Side-chain swaps in a nanobody against maleylacetoacetate isomerase

The target is maleylacetoacetate isomerase from Hypocreales: MDSADTFHLHTFYSSSCCQRIIIAAQLKSIPLKFSYINLTKDEQRKDDYMRRFNPSGSVPTLVVSSDTRPELIIRQSATVLEYFEERFPTQHPLLPPTDQPMHRALVRDFVNIITNDVQPPTNSRIAKRIRALRGKLDDQIEFVKTVFIDGLGAYEALLVQTGAESQSRGFTVGEEITMADICLIPAVDQALIYKLDLGFVPNIMRIYENLKKMAAFQAADWRRQEDTPEEHRV

The starting nanobody, numbered sequentially rather than by an antibody scheme, is: QVQLQESGGGLVQAGGSLRLSCAASAAISSFVAVGWYRQAPGKERAAAAAAIVGYPPEAADSVKGRFTISRDNAKNTVYLQMNSLKPEDTAVYYCAAYDATRGDTEYWGQGTQVTVSS

This is the structural model for those sequences.
């Protein structure tokens, strides 16, 4: 009965938050239907989209349709990840088992560095406001790079403190992909779009290189979406 | 030092189109961002269009839907396509680029005049 639900993602190719959802859905084998919201035409700001789906005028928006339950609309990617984990807990778990609350808290601590400290200030909608203050493009770039340096630096330091370097870990926590990795990889992609030198975060880069070659992360790559412009496709 | 040189400005009637070009002396594939700025008489310089390379381009609200920034990596050239021009688009247009590989330096062209007659 619940397997008959439809999962419909309103998405845009360069959104790191949408990328998180696509990775999680790939790992859990959850089929997604896509609506491509063209942010270059402000389609996310149209009254019908904002009123019906997303009052913040952004992507992602996940719509869960059911024959037996009211429609569910989720607008925050972190909430989608938690919902998928709660709904499909045995299909590639994204968190440590419930009897390991310290490890679960650690995964979420890493997640929140990305979801609270790194992504929101570097989101194009926010970062372009920094450019607008003086009409200077380098203000946006320097601000965004500073946010990445501080946040990815903190993530790297926590990796070192939790033994990632001495263990040569290919994952943020333990020996399996978690929500932390799902949030990290899209954030590193964004940092690389800004051409940030990531030599200061070698443990992050080892994890990134390990995970980016896996099928789920390839399928979610910003250069491989149906709405990716031809000049960026791989 | 990266050199940027604009061309393609001039006089055009309202409703017309122009395409500005910005030739770069270094490979534009190394730029993090490219942009076109404009300064009307008596006004401060403001962004008309900009792009972080990899992200979709963005235009200022006043020119959205009419101006499009693009690049040709083979020619080391950045373009501004300006359609449906209005007299208030009259300004000096400057090409700008940000090159992360050269110490996070922002480079500017000398500017090209665009005049839109009513």

All structures and binding changes described here are computed predictions, not experimental observations.

The first mutant carries I52→L in the binder's CDR2, where isoleucine rests against target I141 and Y194. The swap is predicted to be deleterious. The model cannot place the mutant reliably, which suggests that leucine's differently branched shape fits this hydrophobic patch poorly.

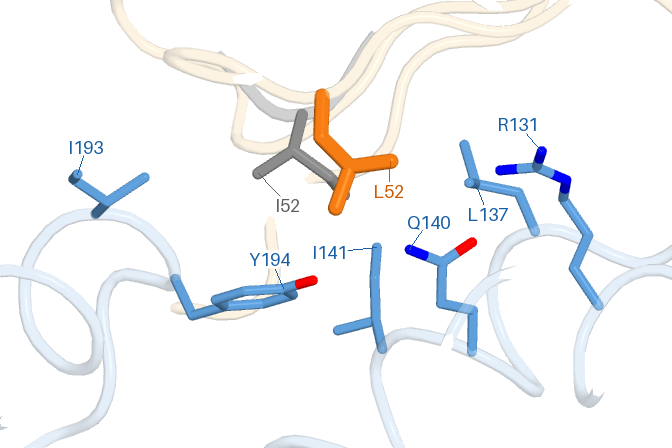
I52→L near target I141 and Y194, with the old side chain gray, the new one orange and target residues blue. In every panel, a dashed line is a polar contact in that particular model; some don't hold up in repeat predictions, and the text doesn't count them.

I52→V/E106→N shortens the same isoleucine and replaces a CDR3 glutamate lying against the like-charged target D138. The calculation strongly favors the pair, which becomes the parent. V52 retains Y194, N106 only grazes D138, and binder A47 gains a backbone hydrogen bond with target G135. Relief of repulsion and an easier fit are both plausible, but cannot be separated.

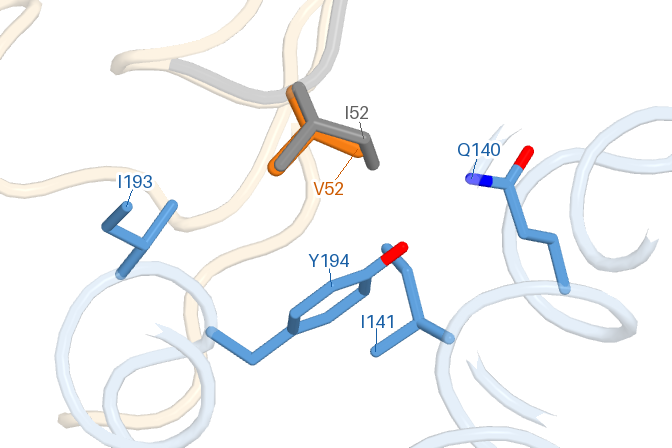
I52→V beside target I141 and Y194.

E58→D shortens a CDR2 acid that lies along target K128 and forms a salt bridge with it. This is predicted to be beneficial and is carried forward. D58 still touches K128 but pairs with target R131, while binder A50 loses its R131 contact. The shorter reach may position the charge better between these basic residues.

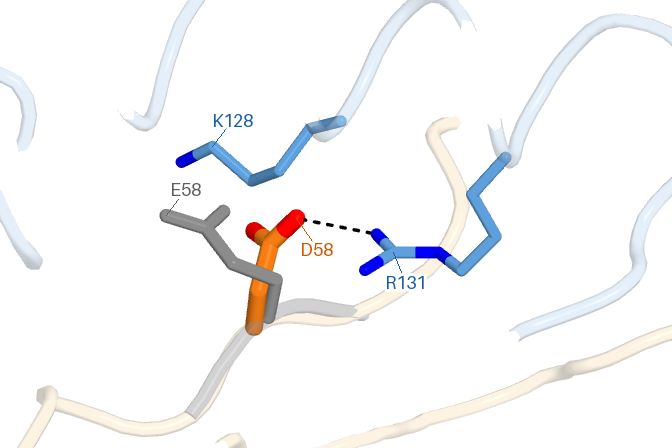
E58→D with target K128 and R131.

R102→A removes a CDR3 arginine that has no lasting contact with the target. The calculation disfavors it. Alanine makes no steady contact either, and binder G54 loses its backbone hydrogen bond to target Y13. Local contacts do not explain the result.

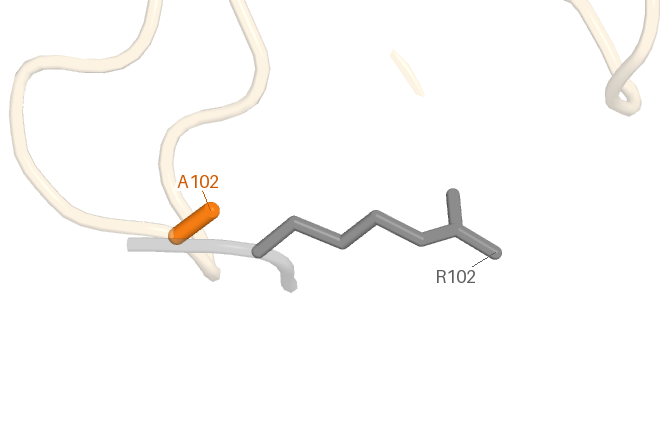
R102→A, with no target residue near enough to draw.

V53→H replaces a CDR2 valine that brushes target I193. The predicted effect is neutral, so the parent stays. Histidine reaches target I193, K195 and H232, but apparently too lightly to matter.

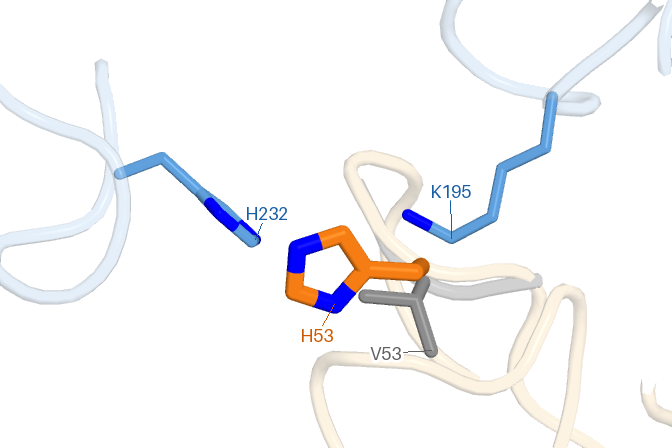
V53→H near target K195 and H232.

Y55→W/A100→Y enlarges two binder residues. Y55 in CDR2 lies against target Q190, I193 and Y194 and hydrogen-bonds to Q190, while A100 in CDR3 skims K145 and K195. The mutant is predicted to be strongly deleterious. W55 keeps the Q190 bond and reaches target S124, and Y100 meets K145, but binder G54 loses its bond to target Y13. Either ring may be displacing the binder.

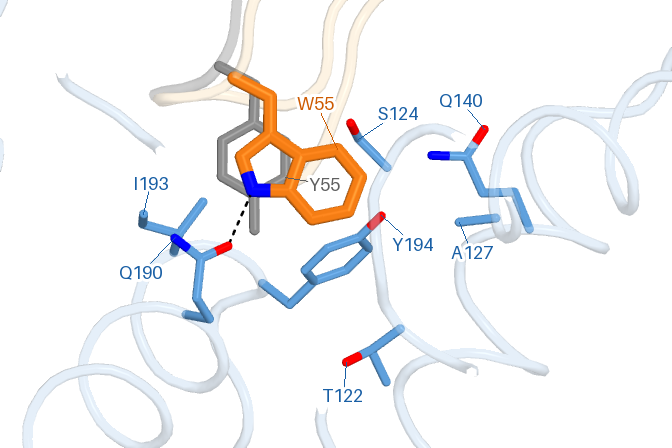
Y55→W among target S124, Q190, I193 and Y194.

G54→S/Y55→V alters both the glycine bonded to target Y13 and the tyrosine bonded to target Q190. The calculation strongly disfavors this mutant and finds no dependable binding mode. Serine may restrict the loop, or valine may be too short to cover target I193 and Y194.

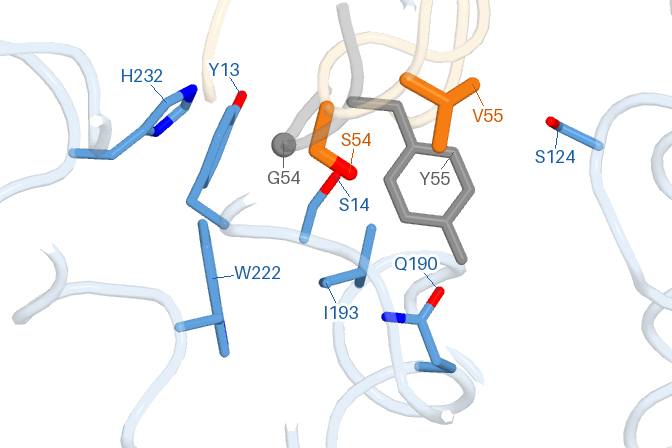
G54→S/Y55→V near target Y13, Q190 and I193.

S29→Y/F31→W/V52→Q/G54→D spans CDR1 and CDR2. The S29 backbone hydrogen-bonds to target K195, which F31 just reaches; V52 contacts target Y194, and G54 bonds to target Y13. A strongly deleterious effect is predicted, with the complex left uncertain. Added bulk and polar groups against a hydrophobic surface are possible causes, though no single swap can be blamed.

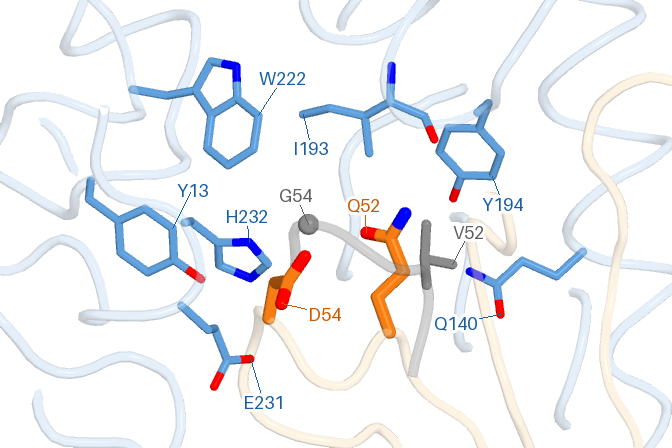
V52→Q and G54→D, overlaid on the earlier design's pose, near target Y13, I193 and Y194.

V32→Q/D58→N puts amides in place of a CDR1 valine nestled against target I141, Y194 and K195 and the aspartate paired with target R131. This is strongly disfavored by the calculation, which settles on no clear arrangement. Glutamine probably suits the nonpolar site poorly, and asparagine cannot form a salt bridge.

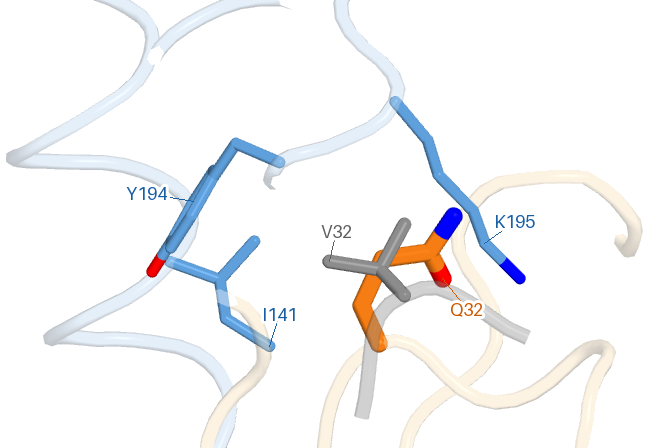
V32→Q beside target I141, Y194 and K195.

S30→G/G54→A changes a CDR1 serine in slight contact with target K195 and the glycine bonded to target Y13. The pair is predicted to be deleterious. Yet A54 keeps the bond and adds target I193 and W222, and the binder's V53 backbone bonds to target H232. These gains do not explain the outcome; the cost may lie in altered flexibility of either loop.

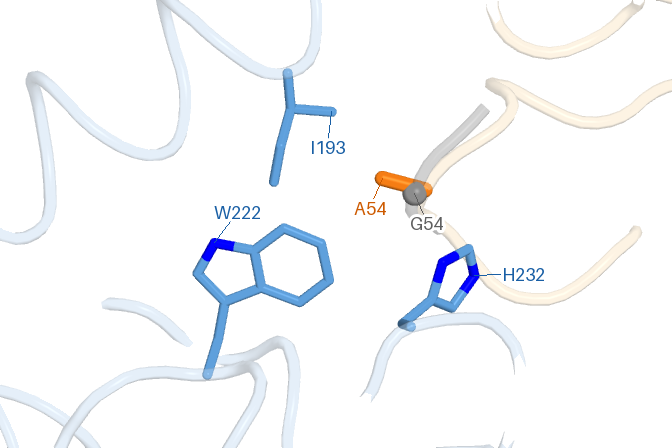
G54→A near target I193, W222 and H232.

V34→I/V53→H/R102→A/D104→R changes three binder loops. V34 and V53 lightly touch target L137 and I193 respectively, R102 has no steady partner, and D104 forms a salt bridge with target K145. The combination is predicted to be beneficial and becomes the parent. H53 now rests on target H232, R104 grazes target D138, and I34 and A102 make no lasting contact. Binder Y37 packs against target L137, while binder A59 and D61 gain a backbone hydrogen bond and a salt bridge, respectively, with target K128. Alone, V53→H is predicted neutral and R102→A deleterious, so the gain may come from the other swaps or a collective shift in seating.

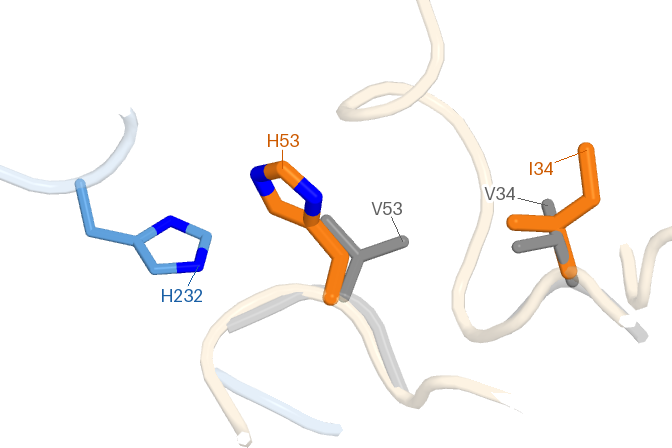
V53→H and V34→I, shown with target H232.

F31→V/Y98→K replaces a phenylalanine at the edge of target K195 and a CDR3 tyrosine that covers target D138 and I141 and hydrogen-bonds to E142. The calculation strongly disfavors the pair. K98 pairs with D138 and retains I141, but the E142 bond goes, as do binder contacts with target H232 and E231 and the A59 bond to target K128. A new salt bridge may be poor compensation for the ring, although F31→V could also contribute.

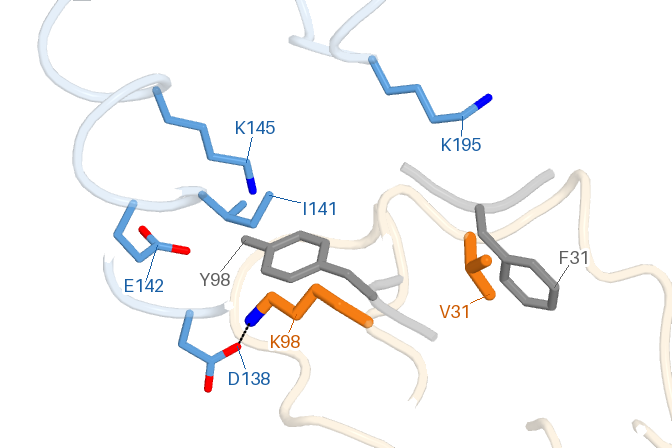
F31→V/Y98→K with target D138, I141, E142 and K195.

A33→V enlarges a CDR1 alanine seated on target L137. The prediction is deleterious. Valine touches target I141 as well as L137, but binder A59 and D61 both let go of target K128. The extra bulk probably tilts the binder, trading distant polar bonds for local packing.

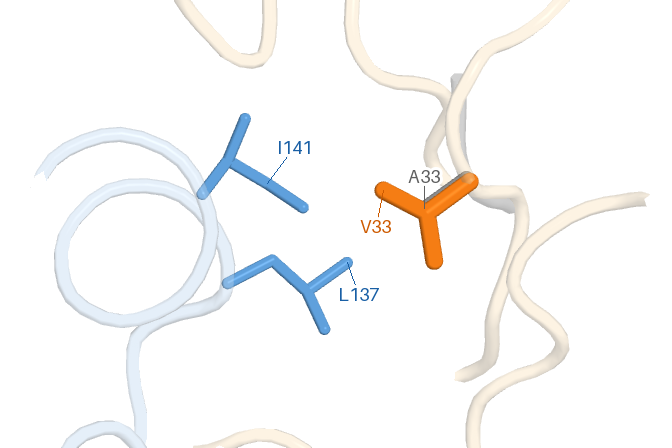
A33→V against target L137 and I141.

S30→Y/G54→V/Y98→G/A100→V changes two binder residues touching target K195 (S30 and A100), the glycine bonded to target Y13, and the tyrosine spanning target D138, I141 and E142. It is predicted to be strongly deleterious, and its placement is unreliable. Loss of the Y98 ring and crowding at position 54 are plausible but unseparated causes.

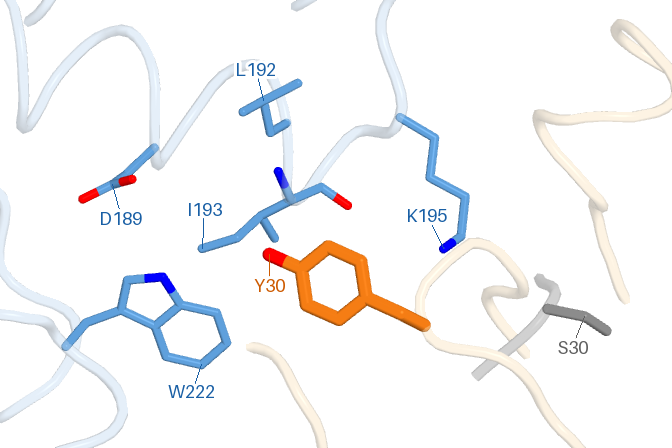
S30→Y, overlaid on the earlier design's pose, near target I193, K195 and W222.

In V32→I/D58→T/A100→T/R104→T, the outgoing V32 contacts target I141, Y194 and K195, D58 pairs with target R131, A100 meets K195, and R104 brushes target D138. The calculation strongly disfavors the mutant and yields no trustworthy complex. As with V32→Q/D58→N, position 32 grows and position 58 loses its charge, so either may be responsible.

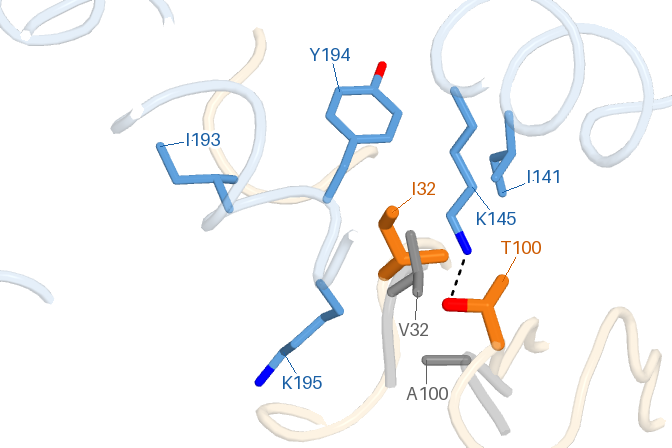
V32→I and A100→T near target I141, K145, Y194 and K195.

H53→P/Y55→L replaces the histidine resting on target H232 and the tyrosine that contacts target S14, I193 and Y194 and bonds to Q190. The result is predicted to be neutral, and the parent is retained. P53 only skims I193 and H232, while L55 keeps I193 and Y194. Binder G54 gains a backbone bond to H232 and binder P57 meets target T40, perhaps offsetting the lost bonds to target Q190 and K128.

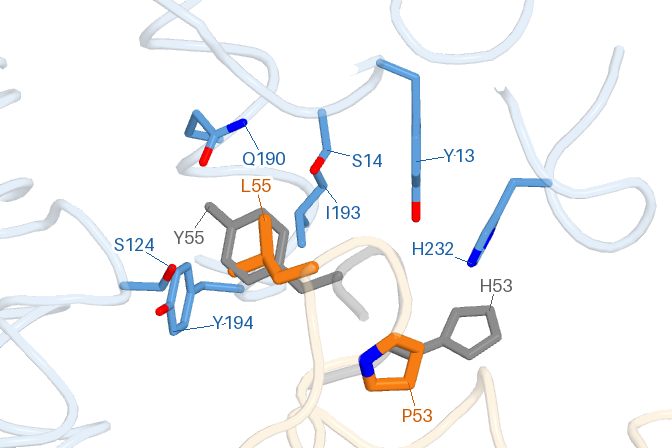
H53→P/Y55→L among target Q190, I193, Y194 and H232.

H53→P alone removes the ring lying on target H232 while leaving binder Y55 in place. This is disfavored by the calculation. Proline again makes only glancing contacts, the binder's G54 backbone bond moves from target Y13 to S14, and binder P56 leaves Y13. Proline seems to reshape the loop in a way that leucine at 55 accommodates better than tyrosine.

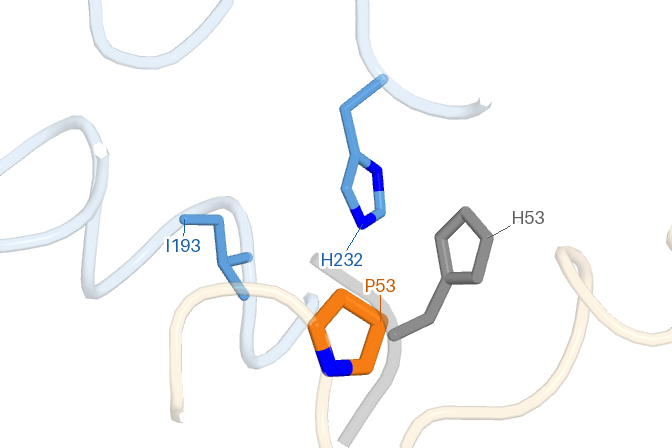
H53→P near target I193 and H232.

The best design overall, strongly favored by the calculation over the start, carries V34→I/I52→V/V53→H/E58→D/R102→A/D104→R/E106→N: QVQLQESGGGLVQAGGSLRLSCAASAAISSFVAIGWYRQAPGKERAAAAAAVHGYPPDAADSVKGRFTISRDNAKNTVYLQMNSLKPEDTAVYYCAAYDATAGRTNYWGQGTQVTVSS

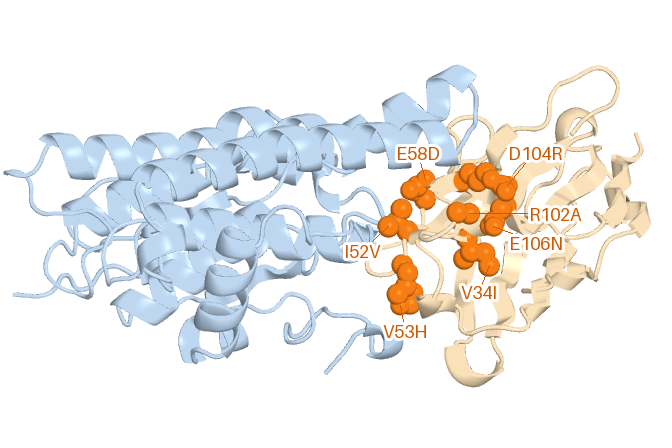
The final complex, with the target pale blue, the binder pale orange and side chains changed from the start as orange spheres.

The predictions favor compact nonpolar binder residues against target L137, I141 and Y194: alanine at 33 and, on evidence from combined swaps, valine at 32 and 52. Binder position 55 covers target I193 and Y194 with tyrosine, or with leucine when proline occupies 53. Glycine at 54 and proline at 56 meet the target's Y13 loop, H53 rests on target H232, and Y98 spans target I141 and E142. Every mutant that replaces G54 or Y98 is disfavored, though each also carries other swaps.

Around this core, the calculation favors aspartate at binder position 58 facing target K128 and R131, supported by the A59 backbone and D61, and possibly a neutral residue at 106 near target D138. It argues against valine at 33, leucine at 52, proline at 53 alone and, less directly, an uncharged residue at 58. Added bulk that wins a nearby contact while loosening bonds elsewhere tends to lower predicted binding.